# Substitutions in a minibinder against a Granulicella DUF1425 protein

The binder covered a patch of β-strands and adjoining loops on a DUF1425 domain-containing protein from Granulicella, a surface of exposed backbone, acidic side chains and scattered hydrophobic groups. Every structure and binding effect described here was computed, not measured.

Target sequence: MNRMRLLAGAGVVMVLAGVSGCRSPYVQADVKNASGATVNLVEVDYPSASFGVQSLAPGAEFHYRFKILGEGETQILWTDAAEKQHTVKGPSLHEGLQGPLMVTITGATATWETQLH

Starting binder: QESFEEKLKQIPFHFPGDRKKHREIMIKMFKILKKLQSEEALEAFAEVVKSGDLEEMKKLLKKLEKELAAQ

Co-folded model of the target and the binder:
């Protein structure tokens, strides 16, 4: 009786405990084009790297997930339909921040919204 | 169903480190790809700009320039 009870309980608990470490300490970035025209070479720079997409249609968005290594300012760059490059500075980040970050291209400029912790 | 240019426009990229040089090389490759319309070259482009491996990007750029010149 006691041997069977002990073996069954221990095995199940150990398996479930191994799954609890699946948390993700990432920034969830969302880049939206609300400018009304296609924008090209959309790039977000953060302290340790950059990400982006070749083109972003009007009303479209793309999602990216990254870890912050180091510290520094962010920025977004894009080229508009008239082939003019735009750069808009975003928030300063430091290592270990996680949560949502949104940047929206609104025309000749962009707005940043973050809930990083 | 998607055209070549639609597929090219959707390709994401990631650049570690010195992003200015990566960007310059990527822009050159993008322009060549629009002329070549090669599906094989498109797949290679997607791989190197997602990884951000600068040496592989330089190699691919040289290969694409040769292919364009051979047209």
């Amino acid at each position: 009786m006691n041997r069977m009870r002990l073996l069954a309980g221990a095995g199940v608990v150990m398996v479930l405990a191994g799954v609890s470490g699946c948390r993700s300490p990432y920034v969830q970035a969302d880049v939206k084009n609300a400018s009304g025209a296609t924008v090209n070479l959309v790039e977000v720079d953060y302290p340790s790297a950059s990400f982006g997409v070749q083109s972003l249609a009007p009303g479209a968005e793309f999602h990216y997930r990254f870890k912050i290594l180091g510290e520094g300012e962010t920025q977004i760059l894009w080229t508009d339909a008239a082939e003019k490059q735009h750069t808009v500075k975003g928030p300063s980040l430091h290592e270990g921040l996680q949560g949502p970050l949104m940047v929206t291209i609104t025309g000749a400029t962009a707005t940043w919204e973050t809930q990083l912790h | 169903q998607e055209s070549f240019e639609e597929k090219l426009k959707q390709i994401p990229f990631h650049f570690p480190g010195d992003r200015k040089k990566h960007r310059e090389i990527m822009i050159k490759m993008f322009k060549i790809l629009k002329k070549l319309q090669s599906e094989e070259a498109l797949e290679a482009f997607a791989e190197v700009v997602k990884s951000g491996d600068l040496e592989e990007m330089k190699k691919l750029l040289k290969k694409l320039e040769k292919e364009l010149a051979a047209q």

The binder's short strand and the residues before it hydrogen-bonded to the backbone of target Ser50, Gly52, Gln54 and Ser55. Its second helix faced target Leu41, Glu43 and Asp45. Below, residues belong to the binder unless marked as the target's.

## Histidine in place of Phe15

Phe15, in the strand, shared a backbone hydrogen bond with target Ser50. Histidine was predicted to be strongly deleterious. It kept that bond and also rested against the serine, so lost contacts did not explain the result. A polar ring may have been costly to bury.

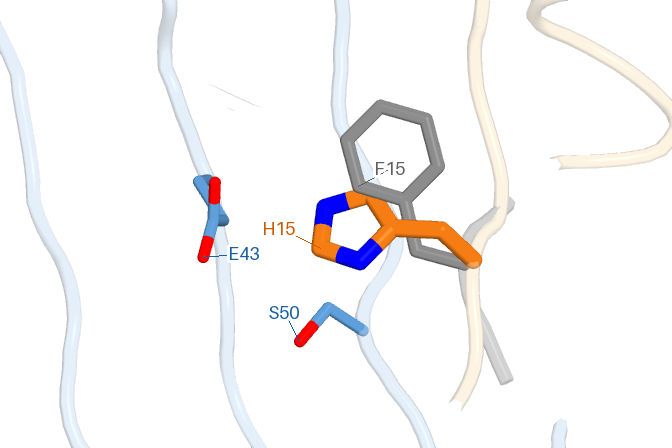
Histidine (new, orange) in place of Phe15 (old, gray), with target Glu43 and Ser50 (blue). In every panel, a dashed line is a polar contact in that particular model; some don't hold up in repeat predictions, and the text doesn't count them.

## Tyrosines in place of Phe13 and Phe30

Phe13, in the strand, lay against target Glu43, Phe51, Gly52 and Val53, while Phe30, in the second helix, touched target Gln54. The pair of tyrosines was predicted to be about neutral and was not kept. Tyr13 gained hydrogen bonds to target Glu43 and the Val42 backbone but left target Phe51, possibly an even trade.

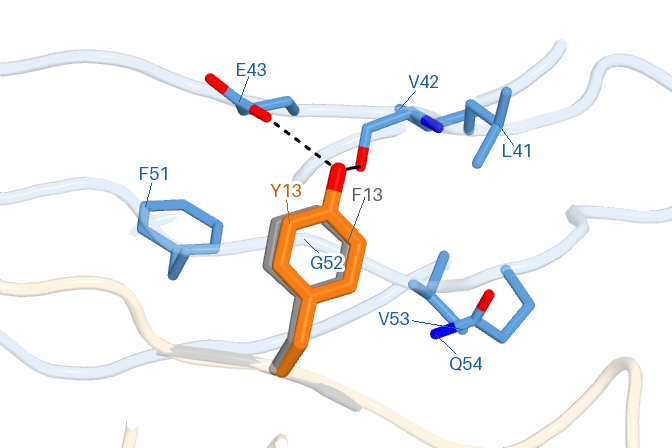
Tyrosine in place of Phe13, with target Val42, Glu43 and Phe51.

## Threonine in place of Phe13, glutamate in place of His14

This mutant replaced both the Phe13 ring and its neighbor His14, which touched target Ala49. By the model, it was far less likely to bind. Thr13 hydrogen-bonded to target Gln54 and Glu14 to target Tyr64, but the ring's packing vanished, as did the backbone pairing of Lys9 and Ile11. The new bonds probably could not compensate.

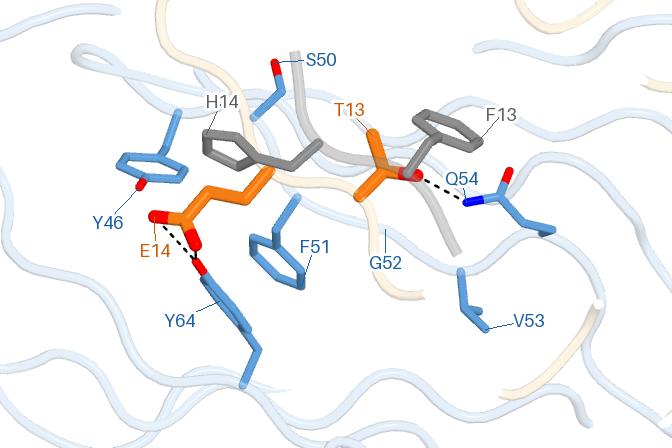
Threonine and glutamate in place of Phe13 and His14, with target Gly52, Gln54 and Tyr64.

## Tyrosine in place of Phe15

Tyrosine added a hydroxyl to Phe15, the backbone partner of target Ser50. The predicted effect was strongly deleterious. That pairing held, but Ile11 lost its pairing with target Gln54, suggesting that accommodating the hydroxyl disturbed the chain further along.

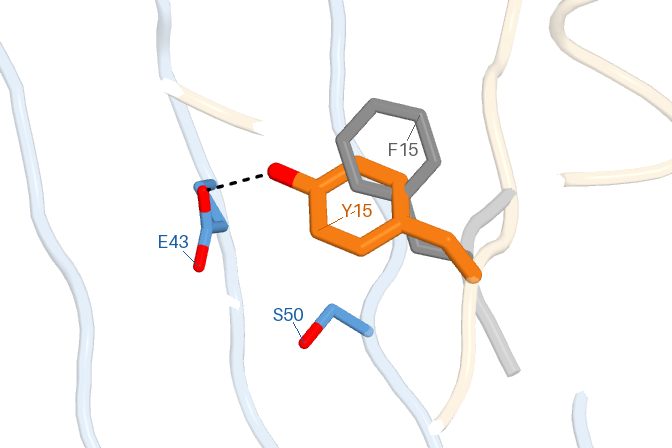
Tyrosine in place of Phe15, with target Glu43 and Ser50.

## Tryptophan in place of Phe15, leucine in place of Phe30

The ring beside target Ser50 grew, and the one against target Gln54 gave way to an aliphatic chain. Binding became much less likely, by the model. Trp15 touched target Glu43 and Ser50, but target Gln54 lost its Ile11 pairing and its Phe45 contact. The indole may have been too bulky, though neither substitution was tested alone.

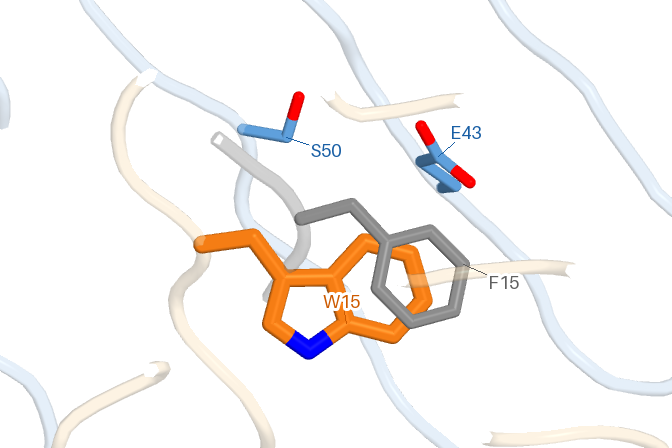
Tryptophan in place of Phe15, with target Glu43 and Ser50.

## Methionine in place of Glu2, alanine in place of Leu60

Neither Glu2, near the N-terminus, nor Leu60, in the fourth helix, consistently touched the target. Together the substitutions were predicted to be beneficial, and this mutant replaced the starting design as the baseline. Both new residues stayed off the interface, while Gly17 gained a backbone hydrogen bond with target Ser48. The effect was presumably indirect.

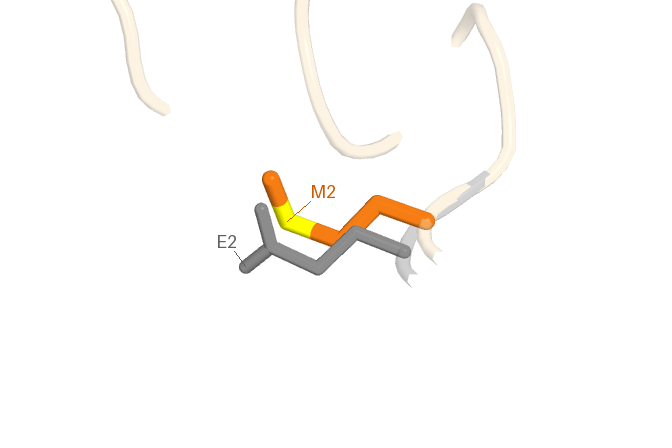
Methionine in place of Glu2, with no target residue nearby.

## Valine in place of Met26, arginine in place of Phe45

Met26 and Phe45, in the second and third helices, both leaned on target Gln54. The mutant was far less likely to bind, by the model. Neither replacement held a target contact, and Ile11 and Gly17 lost their backbone pairing. A short branched side chain or a new charge may have unsettled the helices supporting the strand.

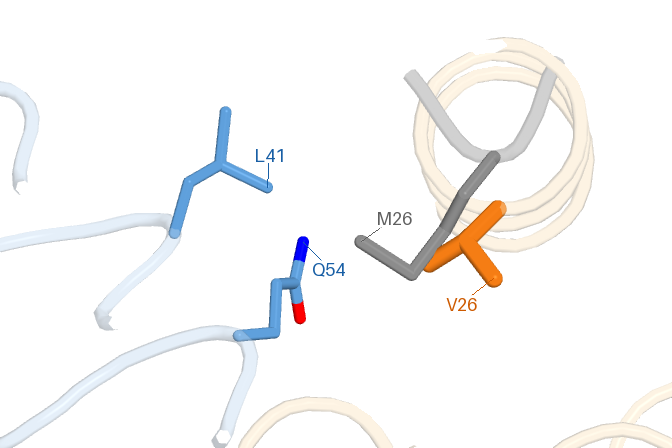
Valine in place of Met26, with target Leu41 and Gln54.

## Arginine in place of Phe30

The Phe30 ring rested against target Gln54. Arginine was predicted to be beneficial and joined the baseline. It hydrogen-bonded to that glutamine and lay against target Leu41, while Arg23 gained contacts with target Leu77 and the Leu41 backbone. A long aliphatic stem with a polar tip probably suited this mixed surface.

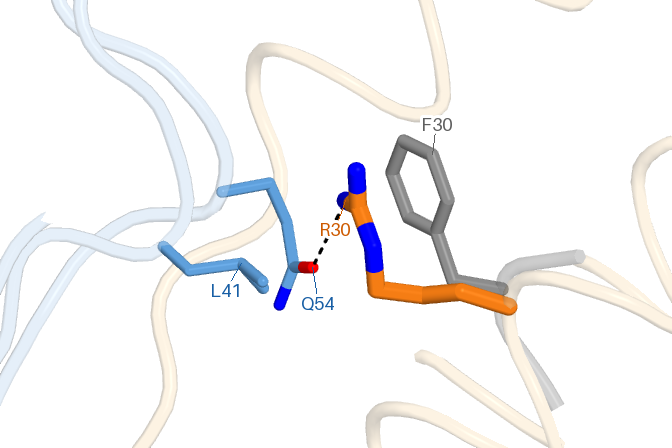
Arginine in place of Phe30, with target Leu41 and Gln54.

## Glutamate in place of Met2, phenylalanine in place of Arg30

Met2 had no lasting target contact, whereas Arg30 bridged target Leu41 and Gln54. Restoring both starting residues was predicted to be strongly deleterious. Phe30 touched only the glutamine, and Arg23 lost its added contacts. This pointed to position 30, although position 2 may have contributed.

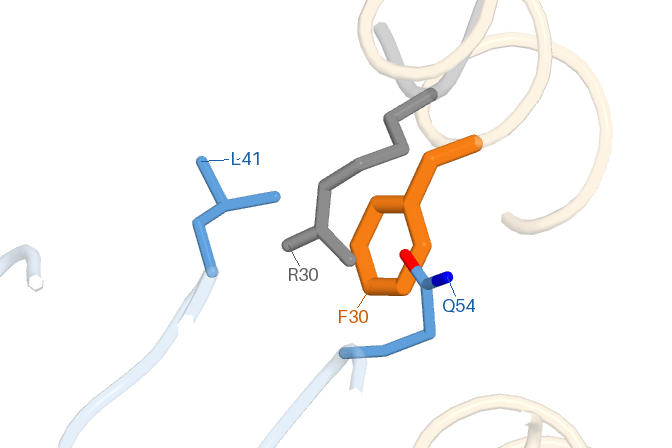
Phenylalanine in place of Arg30, with target Leu41 and Gln54.

## Leucine in place of Lys34

Lys34, further along the second helix, had no regular partner on the target. By the model, the leucine mutant was about as likely to bind as the baseline, and it was not kept. Leucine found no partner either, which probably explained the indifference.

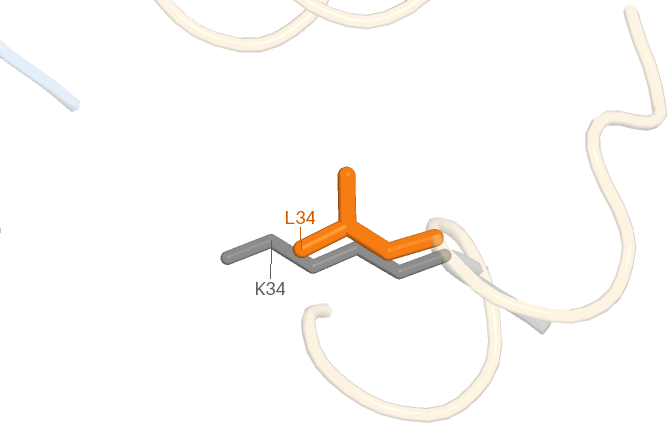
Leucine in place of Lys34, with no target residue nearby.

## Proline in place of His14, lysine in place of Arg19

His14 touched target Ala49. Arg19, in the second helix, formed a salt bridge with target Asp45 and hydrogen bonds to target Ser50 and the backbone of target Tyr46 and Ala49. The mutant was much less likely to bind, by the model, and could not be placed reliably on the target. Proline may have distorted the strand, or lysine may have lacked the guanidinium group's spread of hydrogen-bond donors.

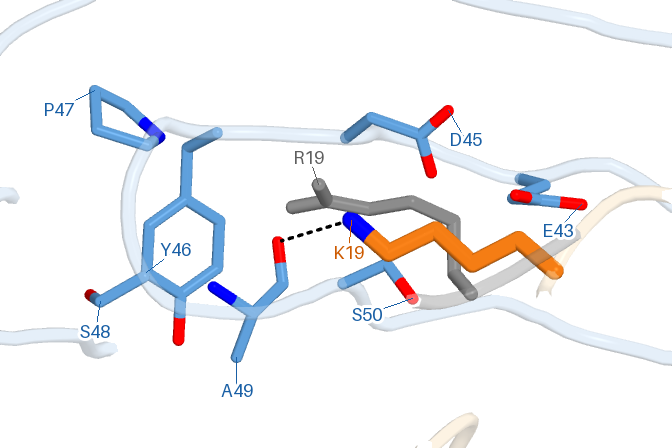
Lysine in place of Arg19, with target Asp45, Tyr46, Ala49 and Ser50.

## Threonine in place of Arg23, alanine in place of Phe45

Arg23, in the second helix, formed a salt bridge with target Glu43 and contacted target Leu41 and Leu77, while Phe45 touched target Gln54. Shortening both was predicted to be strongly deleterious. No dependable bound arrangement emerged. Losing either the charge pair or the aromatic packing could have been responsible.

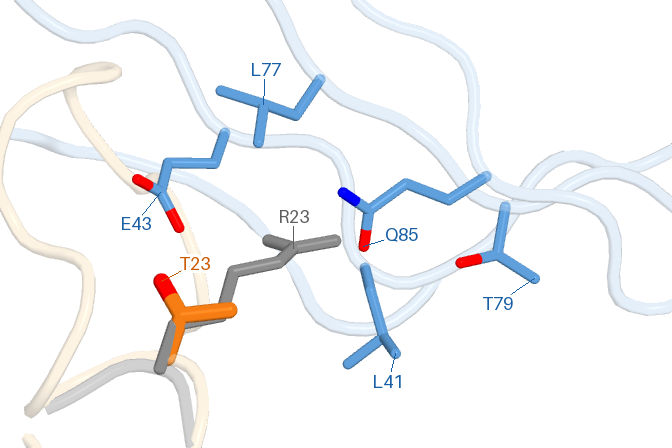
Threonine in place of Arg23, overlaid on the baseline's bound position, with target Leu41, Glu43 and Leu77.

## Glycine in place of Leu8, leucine in place of Phe13

Leu8, in the first helix, grazed target Gln54, and Phe13 spanned target Glu43 and Phe51 to Val53. The model made this mutant far less likely to bind. The binder shifted, Leu13 traded target Glu43 and Phe51 for target Leu41 and Gln54, and Lys9 left target Ser55. Leucine may have fitted poorly, or glycine may have loosened the helix.

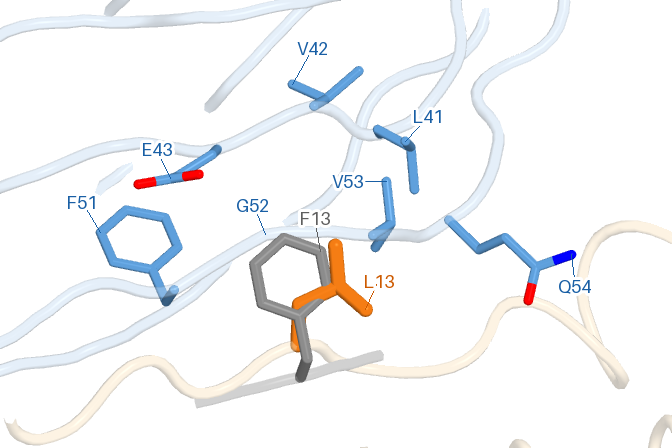
Leucine in place of Phe13, with target Leu41, Glu43, Phe51 and Gln54.

## Methionines in place of Ile11 and Arg30

Ile11, in the loop before the strand, paired with and lay against target Gln54, to which Arg30 also hydrogen-bonded. A strongly deleterious effect was predicted for the two methionines. Met11 kept a hydrogen bond to the glutamine but lost the backbone pairing. Met30 touched target Leu41 and Gln54 without hydrogen bonding, hinting that length alone could not replace arginine.

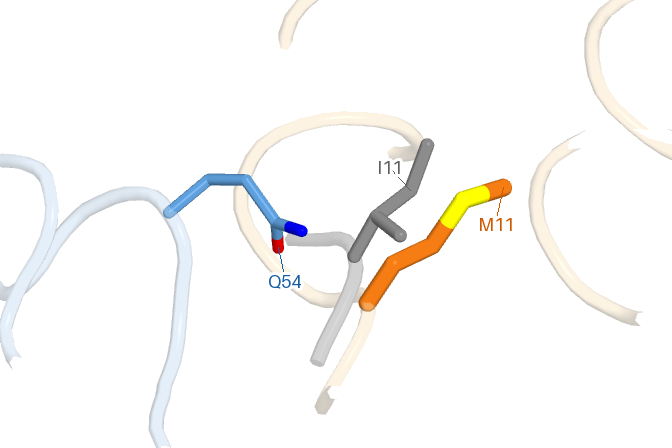
Methionine in place of Ile11, with target Gln54.

## Alanines in place of His22 and Leu33

His22 and Leu33 sat in the second helix without persistent target contacts. With both alanines, the mutant was more likely to bind, by the model, and became the baseline. Neither alanine engaged the target. Phe15 reached target Glu43, while Ile11, Gly17 and Arg19 each gave up a contact, so the interface offered no clear explanation. Alanine may have stabilized the helix.

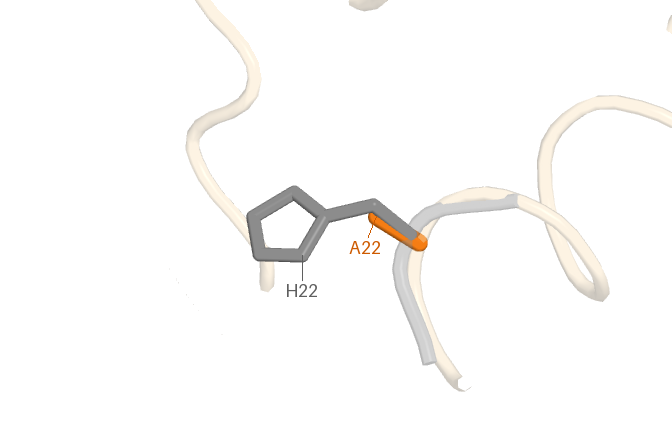
Alanine in place of His22, with no target residue nearby.

## Tyrosine in place of Phe15, methionine in place of Arg30

Phe15 now lay against target Glu43 and Ser50, and Arg30 still bridged target Leu41 and Gln54. This combination was predicted to be strongly deleterious. Tyr15 gained a hydrogen bond to target Glu43, but target Gln54 lost its hydrogen bond from position 30 and its Ile11 pairing. That pairing had also broken with Tyr15 alone, so both substitutions may have contributed.

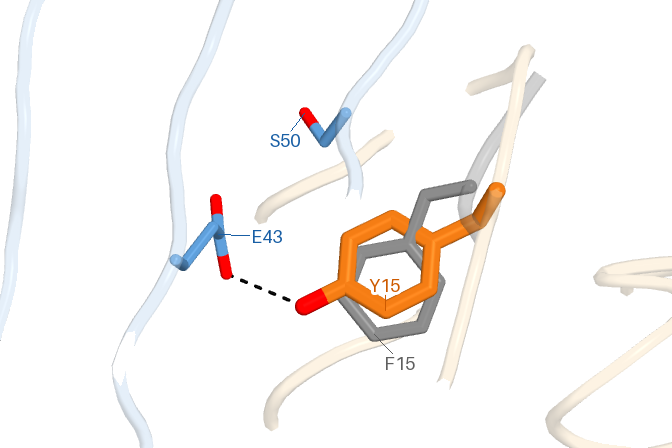
Tyrosine in place of Phe15, with target Glu43 and Ser50.

## Isoleucine in place of Phe13, tyrosine in place of Met26

Phe13 covered target Val42, Glu43 and Phe51 to Val53, while Met26 only brushed target Leu41 and Gln54. By the model, binding was much less likely. Ile13 kept most of the ring's contacts and Tyr26 hydrogen-bonded to target Gln54, but Lys9 and Ile11 lost their backbone pairing. Either change in shape could have displaced that segment.

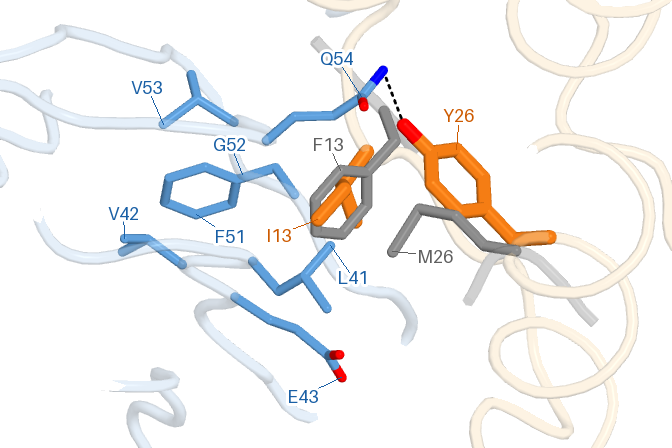
Isoleucine and tyrosine in place of Phe13 and Met26, with target Leu41, Glu43, Phe51 and Gln54.

## Glutamine in place of Arg19

Arg19 paired its charge with target Asp45 and hydrogen-bonded to target Tyr46, Ala49 and Ser50. Glutamine was predicted to be deleterious and was not kept. It preserved the hydrogen bonds but lost the salt bridge, and Pro12 left target Phe62. The missing charge was the likeliest cause, though charge alone had not sufficed in the mutant with Lys19 and Pro14.

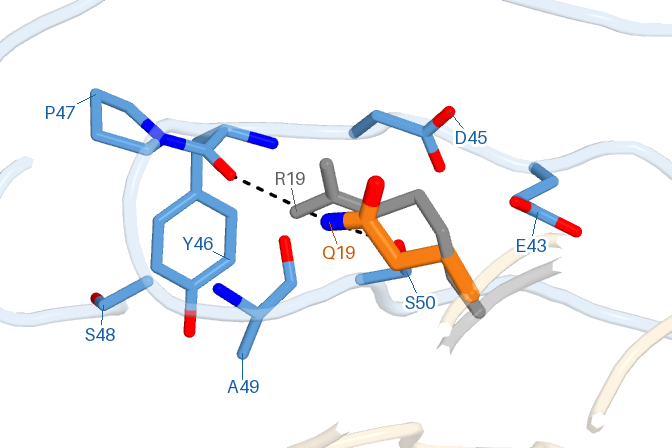
Glutamine in place of Arg19, with target Asp45, Tyr46, Ala49 and Ser50.

## The resulting design and the target's preferences

The best design carried Met2, Ala22, Arg30, Ala33 and Ala60. By the model, it was far more likely to bind than the starting design, and its interface was predicted with confidence.

Final binder: QMSFEEKLKQIPFHFPGDRKKAREIMIKMRKIAKKLQSEEALEAFAEVVKSGDLEEMKKALKKLEKELAAQ

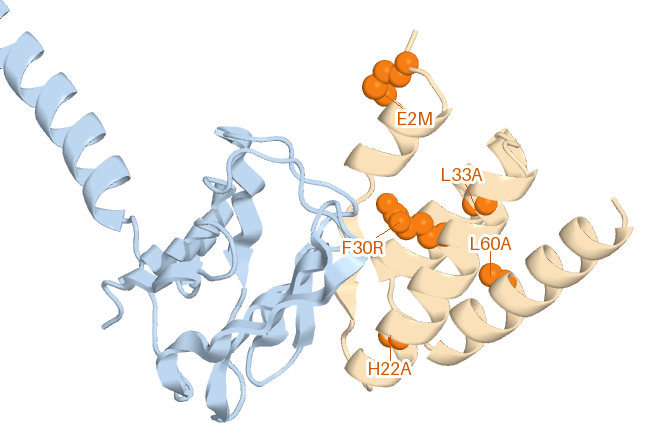
The final complex, with the target pale blue, the binder pale orange and the substituted side chains as orange spheres.

The predictions favored backbone pairing of Lys9, Ile11, Phe13 and Phe15 with target Ser55, Gln54, Gly52 and Ser50, respectively. They preferred phenylalanine at position 15 and apparently an aromatic ring at 13, though that position never changed alone. On the second helix, they favored arginine at 19 for target Asp45, at 30 for target Leu41 and Gln54, and probably at 23 for target Glu43. Hydrophobic Pro12, Ile27 and Phe45 completed the modelled interface, and alanine appeared to suit several helical positions outside it.

The predictions argued against polar or larger rings at 15, non-aromatic residues at 13, methionine at 30, shortening the arginines and replacing Phe45, although much of that evidence came from paired substitutions. New side-chain hydrogen bonds never made up for a broken backbone pairing between position 11 and target Gln54.